# Fitting a nanobody to a Nevevirus VRR-NUC domain protein

A surface that mixes charged and nonpolar groups poses a double problem: a binder must cover the hydrophobic side chains while supplying partners for the polar groups it takes out of water. The VRR-NUC domain-containing protein from Nevevirus offered such a site, built from helices, strands and loops. The binder was a 122-residue nanobody.

Target sequence: MNEAKFQNTVLKPRIKDTFPGCIVMKNDPNIIQGIPDLTVLYQDKYALLEVKKSRTAPHQPNQDYYIEEVQNMGGYARFVYPENIEEVLADMNLWFNK

Starting nanobody: QVQLQESGGGLVQAGGSLRLSCAAAGRTSSIYSMGWFRQAPGKEREFVGTMYWSDGKTYYADSVKGRFIISRDNAKNTVYLQMNSLKPEDTAVYYCAANVRPGGGGRFYDYWGQGTQVTVSS

This is the structural model for those sequences.
Amino acid sequence: MNEAKFQNTVLKPRIKDTFPGCIVMKNDPNIIQGIPDLTVLYQDKYALLEVKKSRTAPHQPNQDYYIEEVQNMGGYARFVYPENIEEVLADMNLWFNK
Amino acid sequence: QVQLQESGGGLVQAGGSLRLSCAAAGRTSSIYSMGWFRQAPGKEREFVGTMYWSDGKTYYADSVKGRFIISRDNAKNTVYLQMNSLKPEDTAVYYCAANVRPGGGGRFYDYWGQGTQVTVSS
Repeated sequence: MNEAKFQNTVLKPRIKDTFPGCIVMKNDPNIIQGIPDLTVLYQDKYALLEVKKSRTAPHQPNQDYYIEEVQNMGGYARFVYPENIEEVLADMNLWFNK
Repeated sequence: QVQLQESGGGLVQAGGSLRLSCAAAGRTSSIYSMGWFRQAPGKEREFVGTMYWSDGKTYYADSVKGRFIISRDNAKNTVYLQMNSLKPEDTAVYYCAANVRPGGGGRFYDYWGQGTQVTVSS
């Protein structure tokens, strides 16, 4: 499954089902190069997600940078792919509902 | 720095129960969440469940929901995985892991134990 298909047919539907009423925004890499693909707004928090087609898909250095920067601010940020989606959704449940 | 050590693995018959322990040491006051993972031979490491450290709230993978229970001992820095109604498919090396911030390192949990073998015979 390619990355766009995973994002649109699996990941986004699962996020909306798990967090009813959330807002999922696609971030524009032309404005901030390396920004994670998705911002999820839910209740009083946010999560940033970099979407990959698989665990072994290549990571660009600037993607790691923004994931780490969000985490250093105290926010939630993760790489997400088909193999870890249950882990990431459980993590996001902990994050959003604490 | 957090150090994690699993124990309690072994051989058990299908339908049986087993309790794993994960002892945490070092800067344990920094723990945000604790998770359990497992890896069967030839398969990728698979999420089992996670627990928020401060209030004990838990979330589980669908494959173990209703059968596995994560708990902690408030007086000890120890997290447990109670595994009930075990199936041969639950055979794996079980790992505990800890995050010290909400999403950990972004790719993986921040700290990992060495693993303990669980074998479920039919």

Residues are numbered sequentially along each chain, not by an antibody convention. All structures and binding outcomes were computational estimates, and none was measured.

In the starting model, the nanobody's framework residues Phe37 and Phe47 lay against target Glu87, while Thr50 and Tyr59 of its second binding loop (CDR2) covered target Ala90 and Leu94. CDR3 reached across the target's Gln71, Arg78, Phe79 and Trp95. Each mutant was made from, and compared with, the current lead, initially this design. All substitutions were in the nanobody.

## Y32I/G103T/R107Y

Y32I/G103T/R107Y was predicted to destabilize the complex severely, leaving no reliable binding geometry. In CDR3, Arg107 had formed a salt bridge with target Asp64, hydrogen-bonded to His59 and packed against Phe79. Neutral tyrosine cannot replace that ion pair, a plausible cost, although CDR1 Tyr32, which rested on target Lys98, and CDR3 Gly103 changed too.

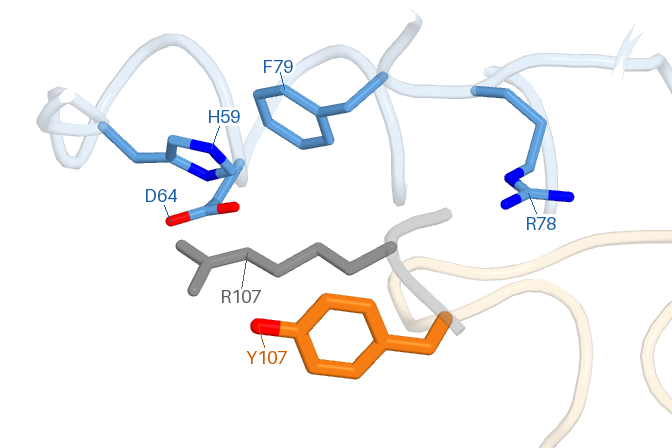
R107Y overlaid on the lead's pose near target His59, Asp64, Arg78 and Phe79, with the old side chain gray, the new one orange and target residues blue. These views use one predicted model apiece and draw its polar contacts as dashes; the text goes by what most predictions agree on, which may be fewer bonds.

## S33D/K57R/P102F

Predicted affinity fell sharply with S33D/K57R/P102F, and the mutant could not be placed with confidence. Ser33 in CDR1 and Lys57 in CDR2 had only grazed target Leu94, whereas CDR3 Pro102 packed against target Trp95. Phenylalanine may have been too bulky there, or aspartate unwelcome beside the leucine.

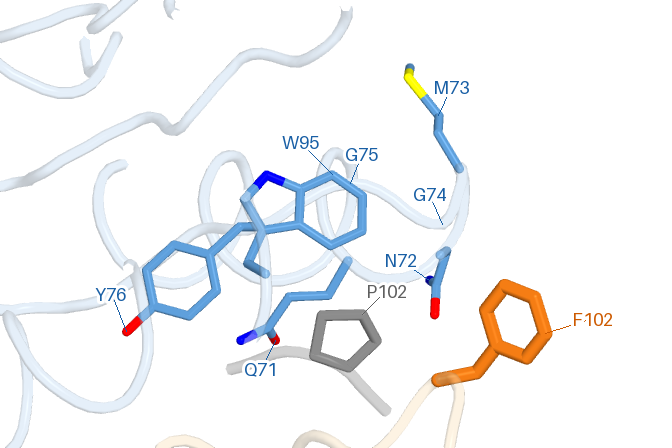
P102F overlaid on the lead's pose near target Gln71, Tyr76 and Trp95.

## P102I/G104P

P102I/G104P also caused a large fall in predicted affinity, with no dependable pose. The backbone of Gly104 had hydrogen-bonded to target Gln71. Proline lacks an amide hydrogen and restricts backbone angles, so removing it from one position and adding it at another could have reshaped CDR3.

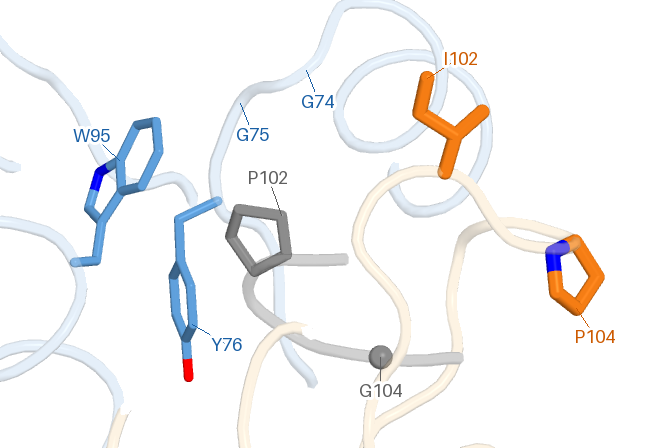
P102I and G104P overlaid on the lead's pose near target Gly74, Gly75, Tyr76 and Trp95.

## R101K/P102V/G103E

The complex was predicted to be far less stable with R101K/P102V/G103E, and its arrangement became uncertain. Arg101 had packed on target Gln71, and Gly103 had skimmed the strand from Tyr76 to Arg78. Lysine kept the charge and valine remained nonpolar, but these changes, together with a glutamate where there had been no side chain, may have disturbed the loop's fit.

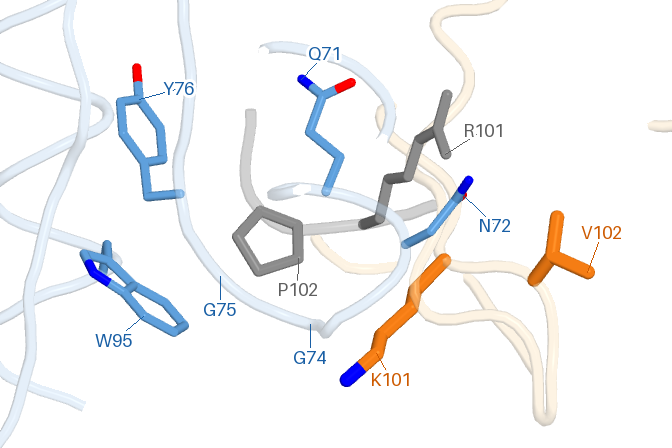
R101K and P102V overlaid on the lead's pose near target Gln71, Asn72, Tyr76 and Trp95.

## F108E

F108E left predicted affinity essentially unchanged. CDR3 Phe108 had made only glancing contact with target Arg78 and Tyr81, while glutamate formed a salt bridge with target Arg55. The cost of stripping water from the charges may have cancelled their attraction. The substitution was not retained at this stage.

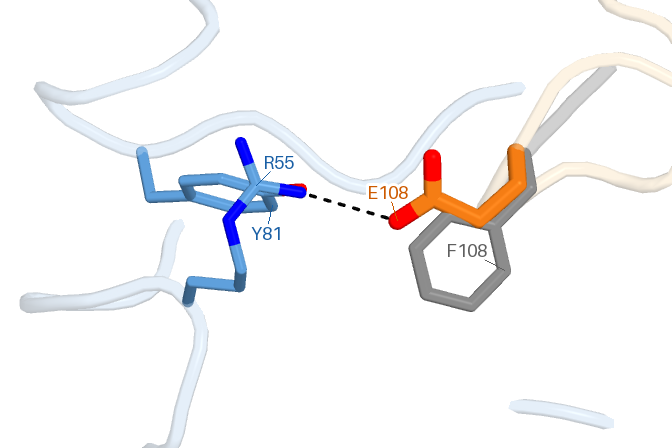
F108E beside target Arg55 and Tyr81.

## Y32W/S33P/G104F

Y32W/S33P/G104F was predicted to destabilize the complex greatly, and no convincing pose emerged. It enlarged the ring that had rested on target Lys98, constrained the CDR1 backbone and put a bulky group on the glycine bonded to target Gln71. Crowding or backbone strain was possible, but neither was demonstrated.

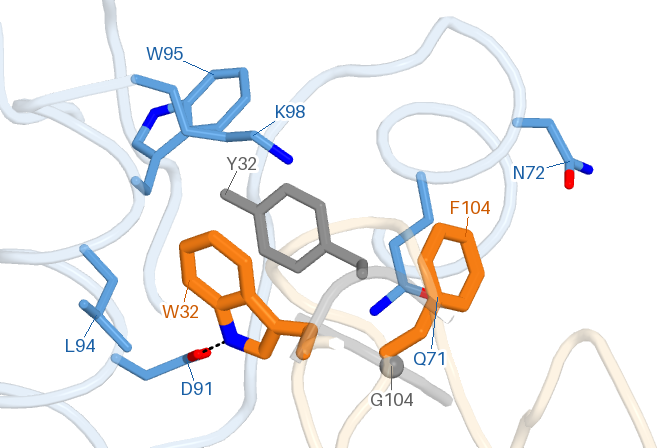
Y32W and G104F with target Gln71, Asn72, Leu94, Trp95 and Lys98.

## G103L/G106R/Y109F

With G103L/G106R/Y109F, predicted affinity dropped steeply and the binding mode was unresolved. CDR3 Gly106 had hydrogen-bonded through its backbone to target Arg78 and to the main chain of Phe79, a close approach that side chains here or at position 103 might obstruct. Phenylalanine also lacked the hydroxyl with which Tyr109 could bond to target Asp91.

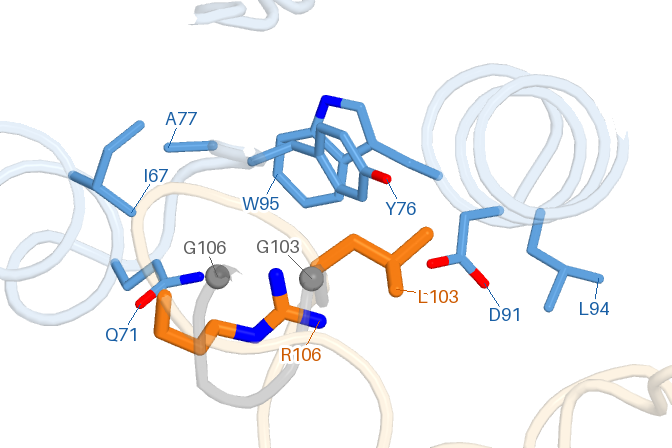
G106R and G103L overlaid on the lead's pose near target Ile67, Gln71, Tyr76 and Trp95.

## G103V/G106P

G103V/G106P lowered predicted affinity drastically, again without a trustworthy pose. Tyr109 was intact this time, so changing these glycines was sufficient. Branched valine and rigid proline probably could not reproduce the backbone path along the target strand.

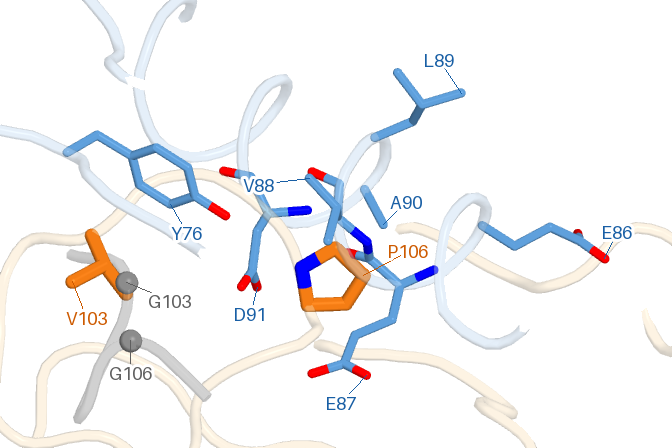
G103V and G106P overlaid on the lead's pose with target Tyr76, Glu87, Ala90 and Asp91.

## K57P/G105S

K57P/G105S was predicted to stabilize the complex substantially and became the current lead. Both new residues remained peripheral: Pro57 brushed target Leu94, and CDR3 Ser105 brushed Ile67 and Gln71. Elsewhere, nanobody Tyr52 gained packing on Leu94 and a hydrogen bond to its backbone, while Tyr32 lost its packing on target Lys98. Proline may have settled CDR2 into a better fit, but neither substitution was tested alone.

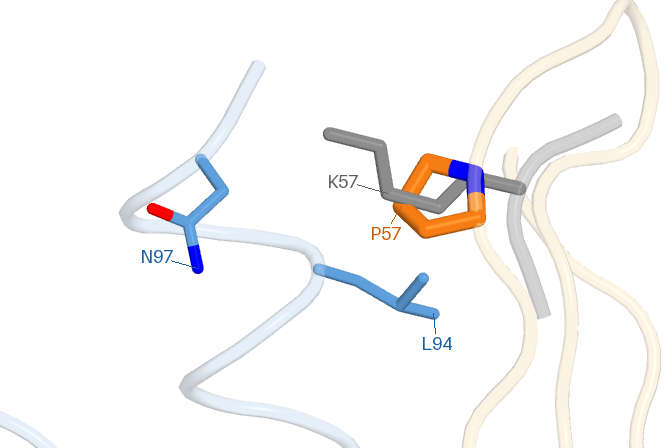
K57P beside target Leu94 and Asn97.

## Y52R

Predicted affinity rose further with Y52R, which was carried forward. Tyr52 had packed on target Leu94 and Lys98, with a hydrogen bond to the Leu94 backbone. Arginine gave up the Lys98 packing but kept the Leu94 contacts and added hydrogen bonds to the backbones of Asn97 and Lys98. Its guanidinium group probably suited the carbonyl oxygens exposed at the end of this helix.

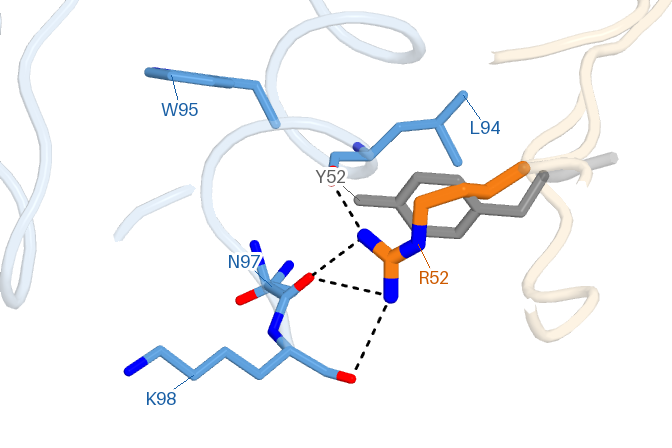
Y52R with target Leu94, Trp95, Asn97 and Lys98.

## G103T/G106L

G103T/G106L was predicted to destabilize the complex and was set aside. Thr103 packed on target Gln71, Leu106 on Asp64, Ile67 and Glu68, and nanobody Phe108 gained contacts too. However, position 106 lost its backbone bonds to target Arg78 and Phe79, Arg101 lost its hold on Gln71, and Pro102 no longer packed on Trp95. The new packing apparently did not repay the loop's rearrangement.

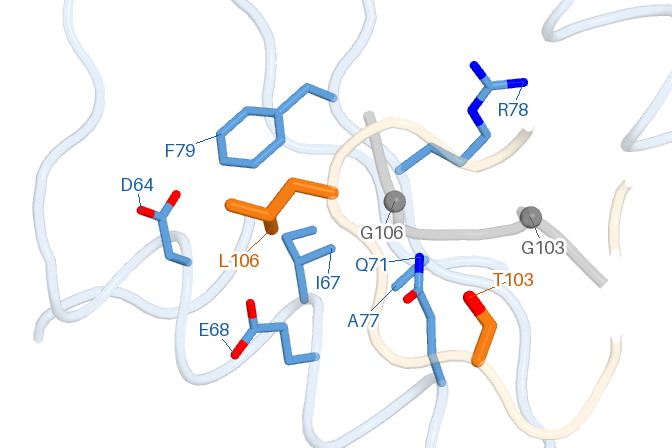
G106L and G103T with target Asp64, Ile67, Glu68, Gln71, Arg78 and Phe79.

## P102T/Y109H

A large loss of predicted affinity followed P102T/Y109H, with no credible pose. Threonine replaced the proline ring against target Trp95, and the shorter histidine may have failed to reproduce tyrosine's packing on target Glu87 and bond to Asp91. Their separate effects were unknown.

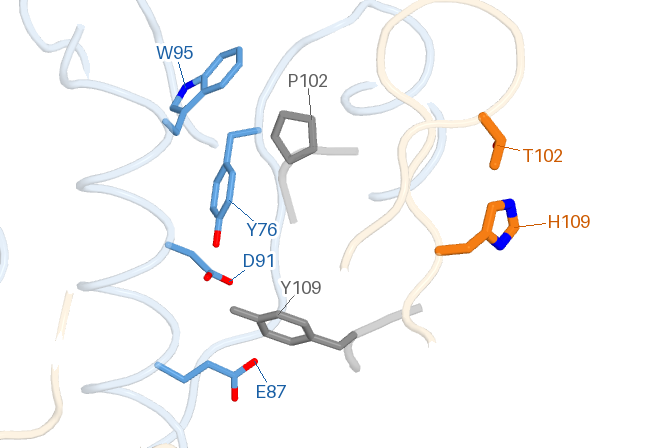
P102T and Y109H overlaid on the lead's pose near target Tyr76, Glu87, Asp91 and Trp95.

## Y32L/M51W/S105Q

Y32L/M51W/S105Q was predicted to destabilize the complex markedly. Leu32 made no persistent target contact, and CDR2 Trp51 and CDR3 Gln105 were as peripheral as their predecessors. The damage seemed indirect: nanobody Arg52 lost its packing on target Leu94, Arg101 its hydrogen bond to Gln71, and Arg107 its salt bridge with Asp64.

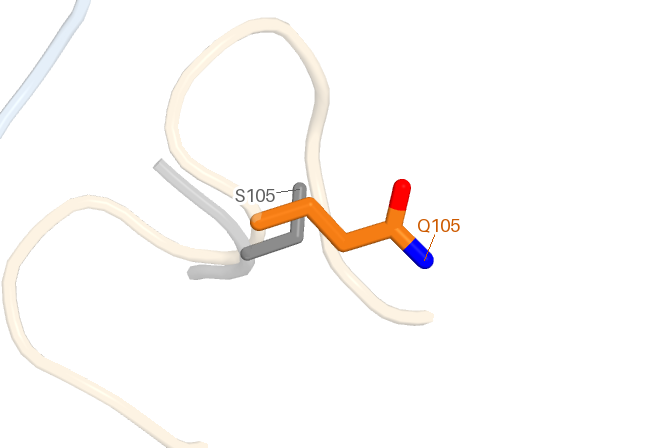
S105Q, with no target residue close enough to be drawn.

## R52G/R101Y/G103Y

Predicted affinity fell steeply for R52G/R101Y/G103Y, which had no well-defined pose. Glycine removed the side chain that bonded to the backbone of target Leu94, Asn97 and Lys98, while the tyrosines introduced rings where CDR3 met target Gln71. Both loops may therefore have lost their fit.

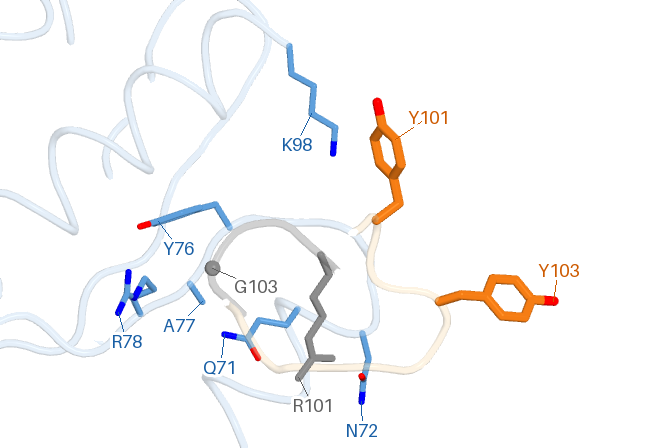
R101Y and G103Y with target Gln71, Asn72, Tyr76, Ala77 and Arg78.

## M34V/F108E/Y109R

M34V/F108E/Y109R was predicted to stabilize the complex and became the current lead. Arg109 kept tyrosine's packing on target Glu87 and formed salt bridges with Glu87 and Asp91, despite the nearby positive charge of target Arg78. Glu108 again paired with target Arg55, while CDR1 position 34 made no lasting contact before or after. Nanobody Arg101 switched its hydrogen bond from target Gln71 to Asn72, the Gly103 backbone bonded to Gln71, and Arg52 lost its bond to Lys98.

Because F108E alone had been neutral in the starting design, Arg109 was an attractive explanation, but cooperation between the charges or an effect of Val34 remained possible.

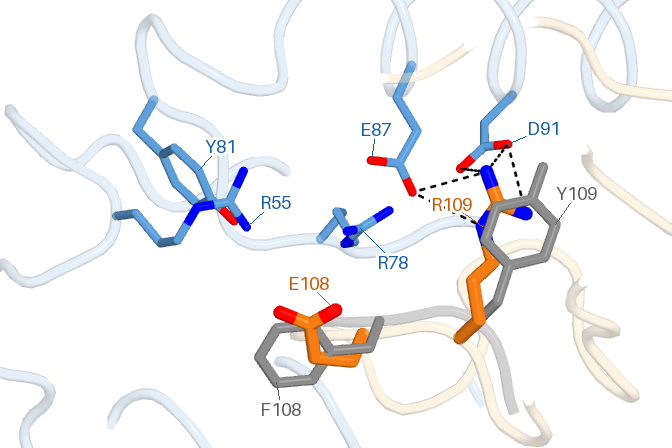
Y109R and F108E with target Arg55, Arg78, Tyr81, Glu87 and Asp91.

## P57A/G104T/R107H

P57A/G104T/R107H lowered predicted affinity and was not kept. Ala57, like proline, only grazed target Leu94. Thr104 kept the bond to target Gln71 and added bonds to Ala77 and Arg78, and Ser105 bonded to Glu68 and Gln71. Yet His107 retained none of arginine's steady contacts, and Gly106 lost its bonds to target Arg78 and Phe79. These losses probably outweighed the gains.

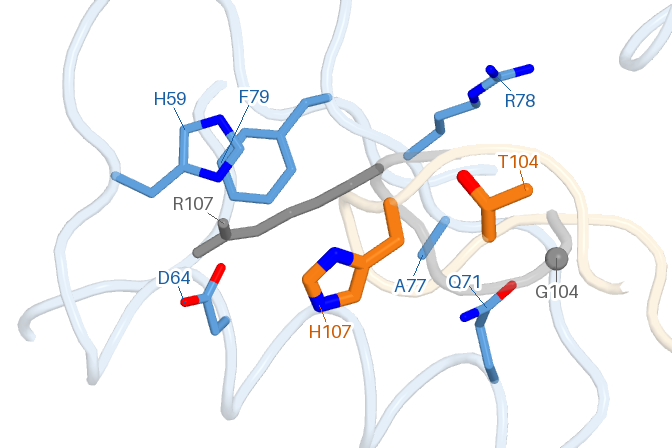
R107H and G104T with target His59, Asp64, Gln71, Ala77, Arg78 and Phe79.

## The resulting design

The best design carried M34V/Y52R/K57P/G105S/F108E/Y109R. Its interface was confidently modelled, and its predicted affinity was far above that of the starting nanobody.

Final sequence: QVQLQESGGGLVQAGGSLRLSCAAAGRTSSIYSVGWFRQAPGKEREFVGTMRWSDGPTYYADSVKGRFIISRDNAKNTVYLQMNSLKPEDTAVYYCAANVRPGGSGRERDYWGQGTQVTVSS

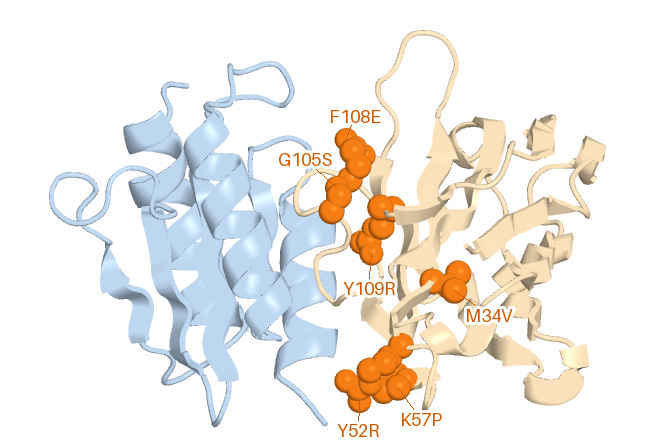
The final complex, with the target pale blue, the nanobody pale orange and side chains that differ from the start shown as orange spheres.

## What the target asks of a binder

The predictions favored arginine at nanobody position 52, donating hydrogen bonds to the backbone around target Leu94 and Asn97. This was the only gain traced to a single substitution. Beside it, nanobody Phe37, Phe47, Thr50 and Tyr59 covered the target helix from Glu86 to Leu94, although they were never varied. Pro57 and Ser105 were favored as a pair.

In CDR3, the favored design matched charges: Arg101 with target Glu68, Arg107 with Asp64, Arg109 with Glu87 and Asp91, and Glu108, neutral when tested alone, with Arg55. It also kept Pro102 against target Trp95 and glycines at 103, 104 and 106, whose backbones bonded to target Gln71, Arg78 and Phe79.

The predictions argued against replacing that proline, adding side chains at those glycines or removing Arg107. Every such mutant fared worse, though each carried several substitutions. Extra contacts were a poor trade when they came with the loss of CDR3's backbone bonds to the target strand.